# Fitting a nanobody to non-histone chromosomal protein 6

A protein surface that mixes aromatic rings, exposed backbone and charged side chains poses a chemical problem: a binder must cover the nonpolar parts without stranding polar groups away from water. The target here, non-histone chromosomal protein 6, presents such a surface, formed mostly by helices. All structures and binding effects below are computed predictions, not experimental measurements.

Target sequence: MAKIKQDSSGKKRRAKKDPNAPKRYMSAYMWFAQDVRDRVKQESPTLTFGEIGKKLGQLWRELPEHERGPYQRKSDEDKARYEREKAAYEHV

Starting nanobody: QVQLVESGGGLVQAGGSLRLSCAASGSISSDYFAGWYRQAPGKQRELVAAIYLEDYTTYADSVKGRFTLSRDNAKNTVYLQMNSLKPEDTAVYYCNVYDSGDYWGQGTQVTVSS

Here is the predicted structure of the unmutated complex.
């Protein structure tokens, strides 16, 4: 969440996003979607972006539990990275 | 039925910025997908940016680092912040919302002069 700063009129407004703030971590689904999206586009070139998004969600739901493990590990590692960077950012 | 209203287009000098808005009205679910396409004269329409479940966001290579897609689900509104605009960004920009099917805006012209 961007920091909230008060302007000279006393009204609150959100500060611009700090480019040095740590990037949010990605969920297991997001790692999966990134891994598979280009292949789905290539295999189905007439689909709109929204139809591709629906397909990605379907493929994720159909993915066997043991195949979700690698994506969950990527998400866990990214969350650990995010938490480390967030702690350092807040102390600096 | 979902109706889309685009705004924010116009004429801008190269290096400038514009923010496009797409407001959805009517019955729309809370998990819709949204994106922007553009079409320049004599070219095929291309996907510029899209936002999916969990705000998973993708961009065309030609706009990465310059354009930012975001949404405000309380207002059912999608924004495309376009920075560092180039003449090759000149096109009609179309909002596209997916919610059990595709909905399209009528398009808004963006013109970037050199």
């Amino acid at each position: 969440m961007a920091k909230i700063k008060q302007d000279s009129s006393g009204k609150k407004r959100r500060a611009k996003k700090d480019p040095n703030a740590p990037k949010r971590y990605m969920s297991a689904y997001m790692w999966f979607a990134q891994d598979v999206r280009d292949r789905v586009k290539q295999e189905s070139p007439t689909l709109t972006f929204g139809e591709i998004g629906k397909k990605l969600g379907q493929l994720w739901r159909e993915l066997p539990e043991h195949e979700r493990g690698p994506y969950q590990r990527k998400s866990d590692e990214d969350k650990a990275r995010y938490e480390r960077e967030k702690a350092a950012y807040e102390h600096v | 039925q979902v109706q889309l209203v685009e705004s924010g287009g116009g004429l801008v000098q190269a290096g400038g910025s514009l923010r496009l808005s797409c407001a959805a009205s009517g019955s729309i679910s809370s998990d819709y997908f949204a994106g922007w396409y553009r079409q320049a004269p004599g070219k095929q329409r291309e996907l510029v940016a899209a936002i999916y479940l969990e705000d998973y966001t993708t961009y065309a290579d030609s706009v990465k680092g310059r354009f930012t897609l975001s949404r405000d689900n309380a207002k059912n509104t999608v924004y495309l912040q376009m920075n560092s605009l180039k003449p090759e960004d000149t096109a009609v920009y179309y909002c596209n919302v997916y919610d059990s099917g595709d909905y399209w805006g009528q398009g808004t012209q963006v013109t970037v002069s050199s």

At the outset, the binder's Phe33, Tyr37, Leu47, Ala50, Tyr52 and Asn96 surround target Phe49, and Tyr37 also hydrogen-bonds to its backbone. The binder's CDR2 loop reaches target Ser27, Tyr29, Met30, Ala33 and Arg37, while CDR3 meets target Thr48, Gly50, Glu51 and Lys54. Each step applies one or more swaps to the parent, the best design so far.

## Step 1: A34V, A50Y and Y52H

These swaps give a poorer predicted binder. In the parent, binder Ala50 and Tyr52 lie against target Phe49, which binder Ala34 only grazes. A tyrosine at position 50 may crowd that ring, and histidine offers less nonpolar surface than Tyr52, but the variant has no reliable pose in which to check either idea.

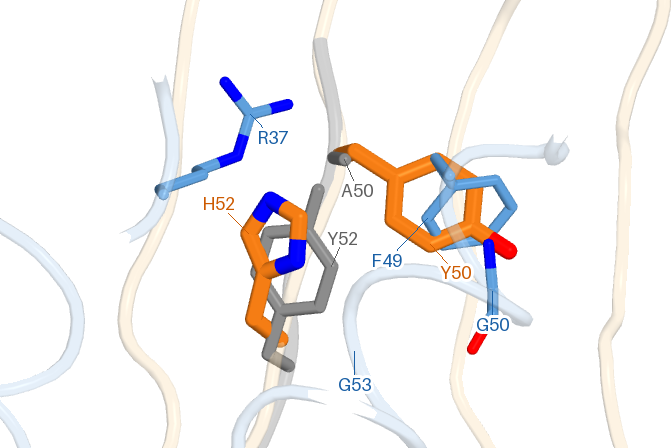
Y52H and A50Y overlaid on the parent's pose, with old side chains gray, new ones orange, and target Arg37, Phe49, Gly50 and Gly53 blue. Throughout, dashed lines are the polar contacts of just the one model drawn; some don't hold up in repeat predictions, and the text doesn't count them.

## Step 2: E54D

Predicted affinity is essentially unchanged. Binder Glu54 hydrogen-bonds to target Ser27, whereas aspartate, with the same charge but one methylene fewer, only brushes target Ser27 and Met30. The bond seems to contribute little here, and the parent is retained.

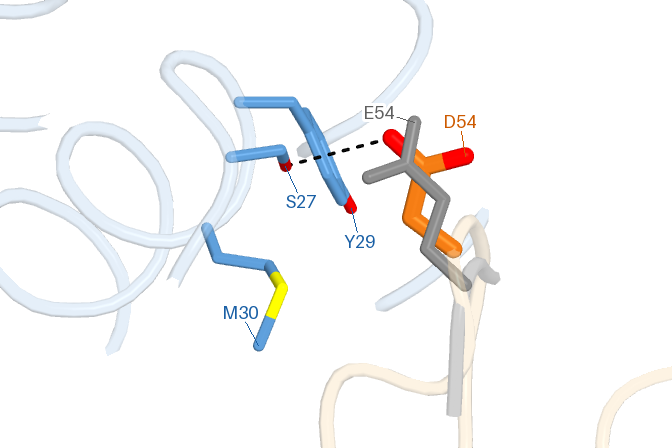
E54D beside target Ser27, Tyr29 and Met30.

## Step 3: A34V, A50L and Y56Q

This combination is expected to reduce affinity. It removes the binder's Tyr56 ring, which covers target Met30, Ala33 and Arg37, and again enlarges both alanines near target Phe49. Lost packing and crowding are both plausible, though the variant cannot be placed with confidence.

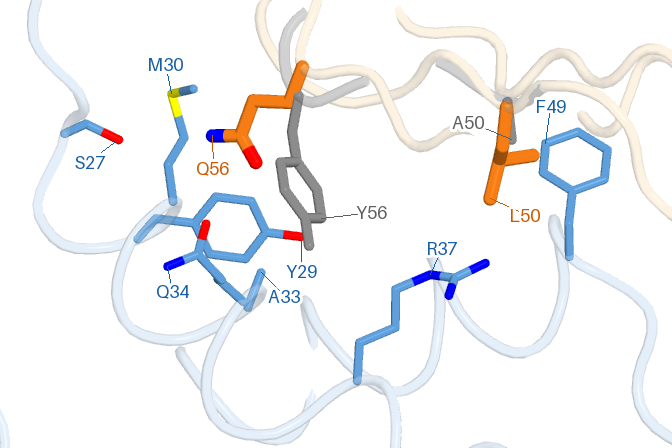
Y56Q and A50L on the parent's pose, near target Met30, Ala33, Arg37 and Phe49.

## Step 4: G35S, Y52N and Y98E

The result is a poorer predicted binder, with no dependable pose. Binder Gly35 scarcely meets target Phe49, but the tyrosines do more: Tyr52 rests on target Phe49 and Gly53, and Tyr98 on target Gly50, Glu51 and Lys54. Both rings are lost, and the new glutamate might repel Glu51.

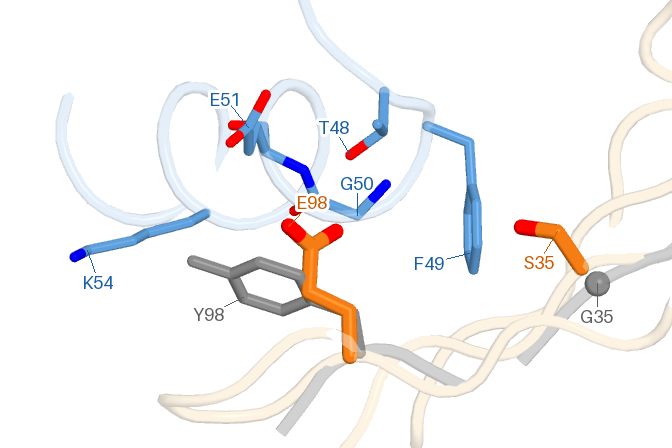
Y98E and G35S on the parent's pose, near target Phe49, Glu51 and Lys54.

## Step 5: Y98L

On its own, this swap is expected to reduce affinity. Binder Tyr98 spans target Gly50, Glu51 and Lys54, while leucine's placement is uncertain. Glycine leaves a helix's backbone exposed, and a long, flat tyrosine probably covers that surface better than a shorter, branched side chain. The starting design remains the parent.

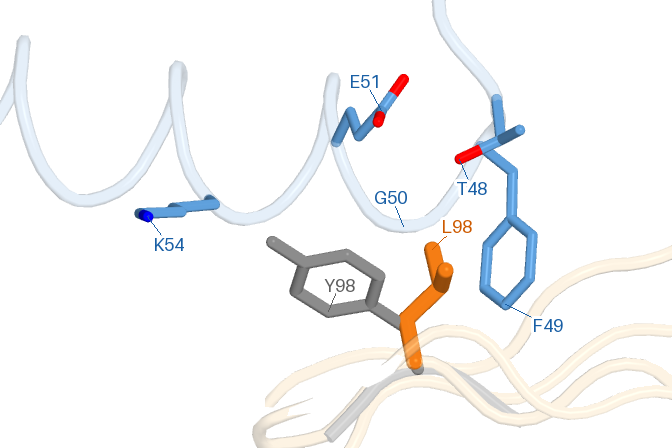
Y98L on the parent's pose, near target Gly50, Glu51 and Lys54.

## Step 6: F33L, E54D and N96S

Together these make a far better predicted binder, which becomes the parent. Binder Leu33 keeps phenylalanine's contacts with target Phe49, Gly50 and Gly53 but gives up Lys54. Binder Ser96 touches Phe49 more lightly than asparagine does.

In CDR2, Asp54 now hydrogen-bonds to target Ser27 and lies against target Tyr29 and Met30. Binder Tyr52 gains contact with target Arg37, and binder Tyr56 with target Gln34. Since E54D alone is neutral, the smaller residues around Phe49 may let CDR2 settle more closely, but no single swap can take the credit.

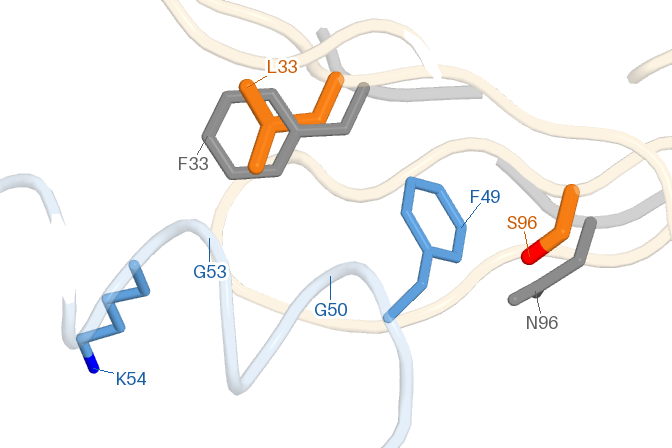
F33L and N96S beside target Phe49, Gly50, Gly53 and Lys54.

## Step 7: L33R, Y56R and Y98W

A large reduction in affinity is expected, and no trustworthy pose emerges. Binder Leu33 covers target Phe49, and binder Tyr56 reaches from target Met30 to Arg37. Arginines would bring charge to nonpolar contacts, in one case beside another positive group. Tryptophan keeps position 98 aromatic, but its effect cannot be separated.

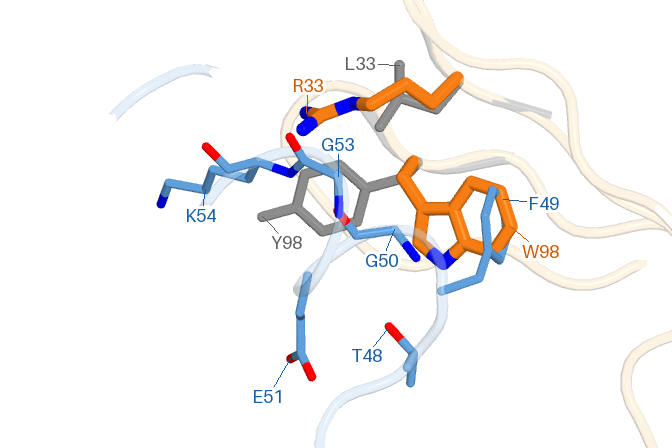
L33R and Y98W on the parent's pose, near target Phe49, Gly50, Glu51 and Lys54.

## Step 8: L53Q

This single swap is expected to enhance affinity greatly, and it is carried forward. Binder Leu53 simply leans on target Tyr29. Glutamine preserves that contact and adds hydrogen bonds to Tyr29 and the backbone of target Gly53. Its amide can both donate and accept, which probably suits it to bridging these two parts of the target.

In this new parent, binder Leu33 no longer meets target Gly50, and binder Ser96 rests against target Phe49. Target Arg37 hydrogen-bonds to binder Tyr52 and loses its packing with binder Tyr56.

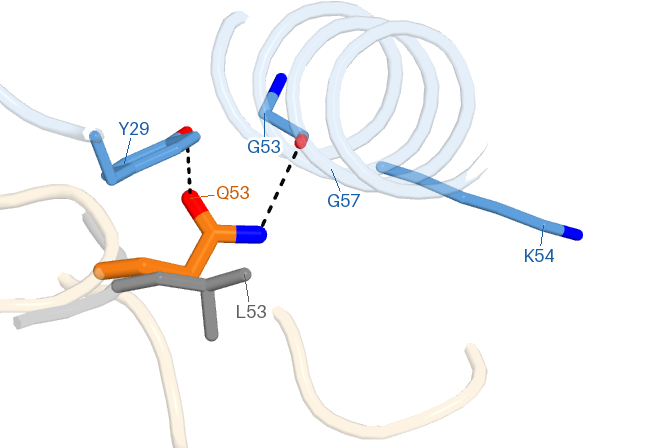
L53Q beside target Tyr29, Gly53, Lys54 and Gly57.

## Step 9: L33M, I51P and S96N

The variant is a much poorer predicted binder, and its orientation is unresolved. Binder Leu33 and Ser96 both adjoin target Phe49, so longer replacements may disturb the fit. Binder Ile51 hardly reaches that ring, but proline lacks a backbone NH and could distort the strand entering CDR2.

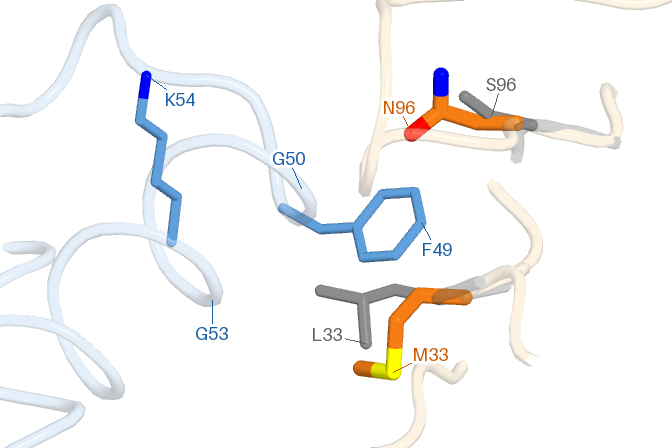
L33M and S96N on the parent's pose, near target Phe49 and Gly53.

## Step 10: Y52L, Y56S and T58Y

These changes are expected to reduce affinity, and the binder adopts a different pose. Its Leu52 still touches target Arg37 but lacks tyrosine's hydrogen bond and contacts with target Phe49 and Gly53. Binder Ser56 bonds to Arg37 instead of covering target Met30, Ala33 and Gln34, while position 58 moves from Arg37 to target Asp38 and Lys41. The new contacts apparently fail to repay the losses.

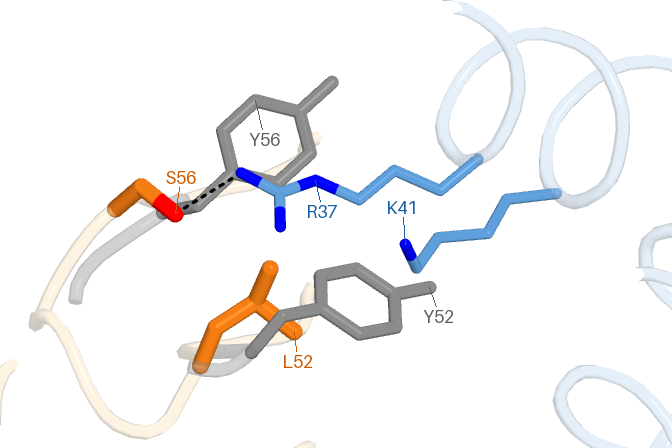
Y52L and Y56S near target Arg37 and Lys41, with the parent overlaid on the new pose.

## Step 11: L33F, Y52F and S96N

This set yields a far poorer predicted binder that cannot be reliably positioned. Two swaps restore the bulkier starting residues beside target Phe49, and the third removes the hydroxyl of binder Tyr52, a hydrogen-bond partner of target Arg37. Either kind of change could be responsible.

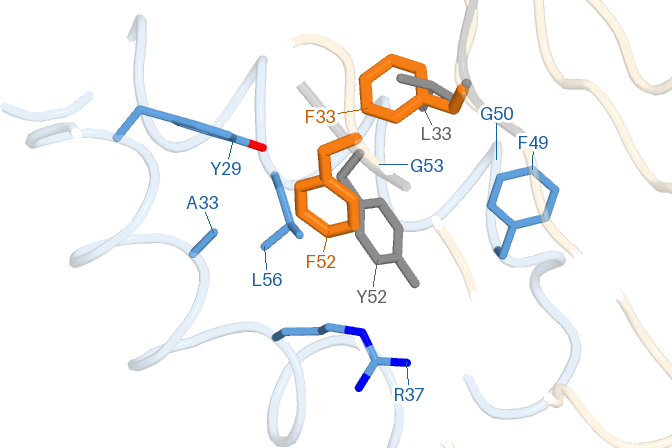
Y52F and L33F on the parent's pose, near target Arg37, Phe49 and Gly53.

## Step 12: A34F, Y98S and D102Q

Affinity is expected to fall sharply. Binder Asp102 hydrogen-bonds to target Thr48 but sits near the like-charged target Glu51, so glutamine might ease repulsion. Any such benefit could be outweighed by disturbing that bond, losing the binder's Tyr98 ring or adding bulk at its position 34. Without a credible pose, the cause stays open.

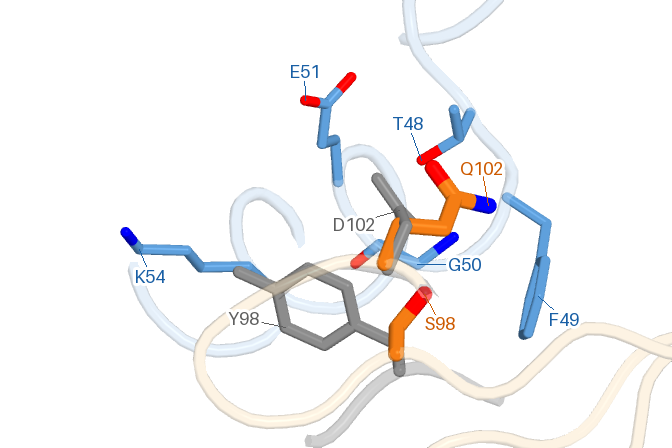
D102Q and Y98S on the parent's pose, near target Thr48, Glu51 and Lys54.

## Step 13: Y52F, Y56S and T58F

A much poorer predicted binder results, with a shifted pose. Binder Phe52 leaves target Phe49 and Gly53 and lies on Arg37 and Lys41. Binder Ser56 bonds to target Arg37, and binder Phe58 reaches target Asp38, Lys41 and Gln42. The framework gains contacts, but binder Gln53 loses target Tyr29 and binder Leu33 loses target Gly53. Local swaps can thus cost contacts made by unchanged residues.

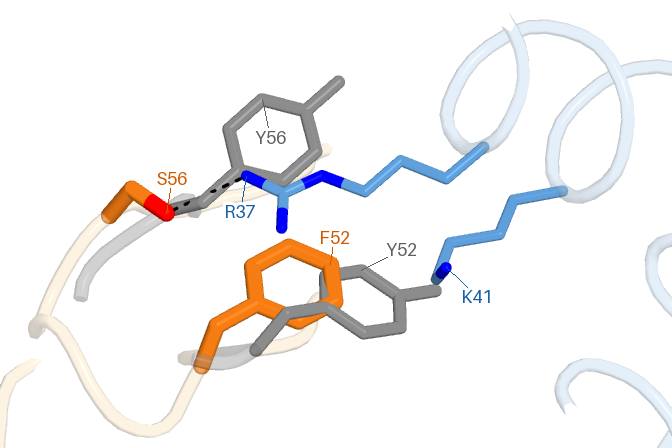
Y52F and Y56S near target Arg37 and Lys41, with the parent overlaid on the new pose.

## Step 14: L33V, G35L and Y56I

These swaps are expected to reduce affinity greatly, and the complex is too uncertain to interpret. Valine may fall short of target Phe49 and Gly53, leucine may not fit in the binder's Gly35 space, and isoleucine may cover target Met30, Ala33 and Gln34 less well than tyrosine. Hydrophobicity alone seems insufficient.

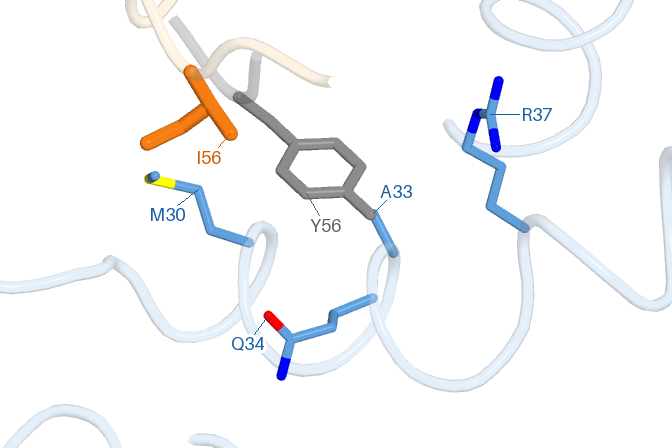
Y56I on the parent's pose, near target Met30, Ala33, Gln34 and Arg37.

## Step 15: Y52W, S96I and Y98D

The outcome is a far poorer predicted binder with no well-defined pose. Binder positions 52 and 96 both grow beside target Phe49, possibly crowding it, and the tyrosine that bonds to target Arg37 is gone. Aspartate at 98 would also replace ring packing with a negative charge near target Glu51.

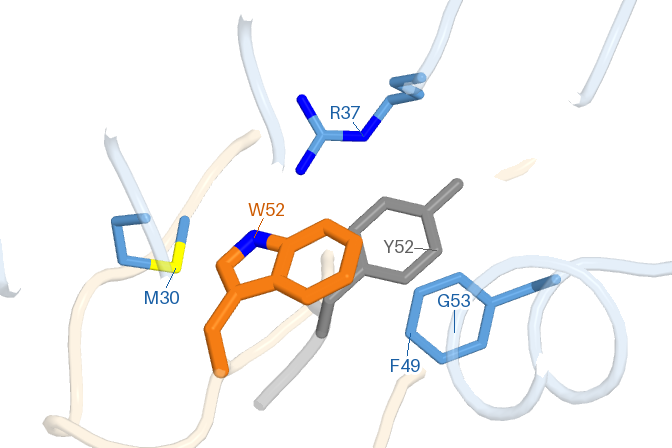
Y52W with target Met30, Arg37, Phe49 and Gly53.

## Step 16: T58Q

This lone framework swap is expected to reduce affinity substantially. Binder Thr58 rests on target Arg37, whereas the longer glutamine meets target Lys41 in a shifted pose. Arg37 gains a salt bridge with binder Asp54 and contact with binder Tyr56, but binder Tyr52 loses both its bond to Arg37 and its packing against target Phe49. Compact threonine probably helps keep the surfaces aligned.

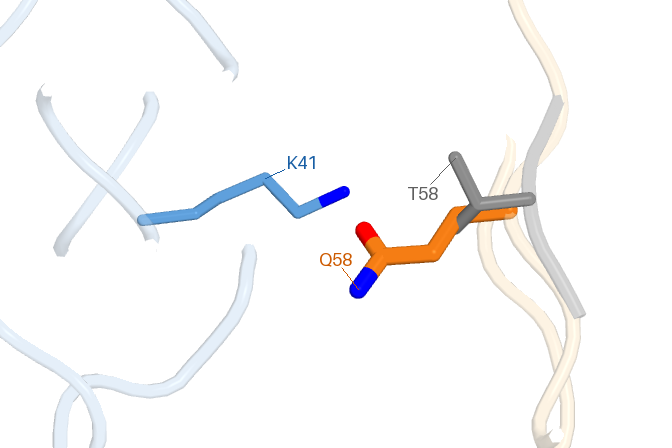
T58Q beside target Lys41, with the parent overlaid on the new pose.

## The resulting design: F33L, L53Q, E54D and N96S

The best design is the parent established in step 8. It is a far better predicted binder than the starting nanobody, although its interface is modelled with only moderate confidence.

Final sequence: QVQLVESGGGLVQAGGSLRLSCAASGSISSDYLAGWYRQAPGKQRELVAAIYQDDYTTYADSVKGRFTLSRDNAKNTVYLQMNSLKPEDTAVYYCSVYDSGDYWGQGTQVTVSS

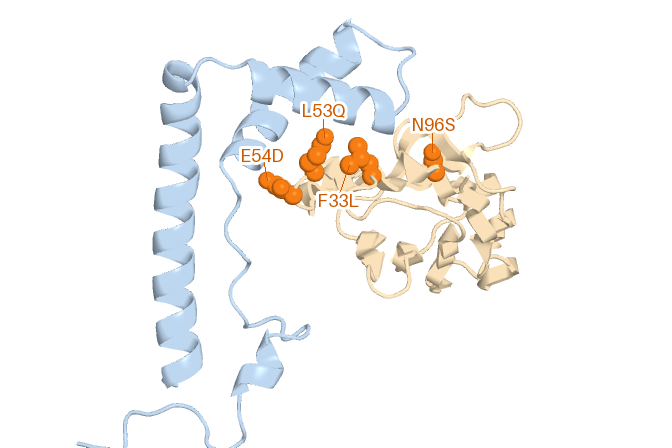
The whole final complex, with the target pale blue, the binder pale orange and the side chains changed by F33L, L53Q, E54D and N96S as orange spheres.

## What this target wants from a binder

The predictions favor a close but uncrowded enclosure for target Phe49, built from binder Leu33, Tyr37, Leu47, Ala50, Tyr52 and Ser96. Leucine at 33 and serine at 96 are supported only as a group with Asp54, which bonds to target Ser27. Binder Tyr37 and Leu47 are never varied.

The clearest preferences come from single swaps in the binder: glutamine over leucine at 53, bridging target Tyr29 and Gly53; tyrosine over leucine at 98, covering target Gly50, Glu51 and Lys54; and threonine over glutamine at 58, against target Arg37. The predictions also favor keeping binder tyrosines 52 and 56 for their broad packing and, at 52, a hydrogen bond, although neither is replaced alone.

They disfavor combinations that strip away these tyrosines, add bulk around target Phe49 or bring like charges toward target Arg37 or Glu51. New contacts that draw the binder toward target Lys41 also accompany lower predicted affinity, so an added interaction should be weighed against those it displaces.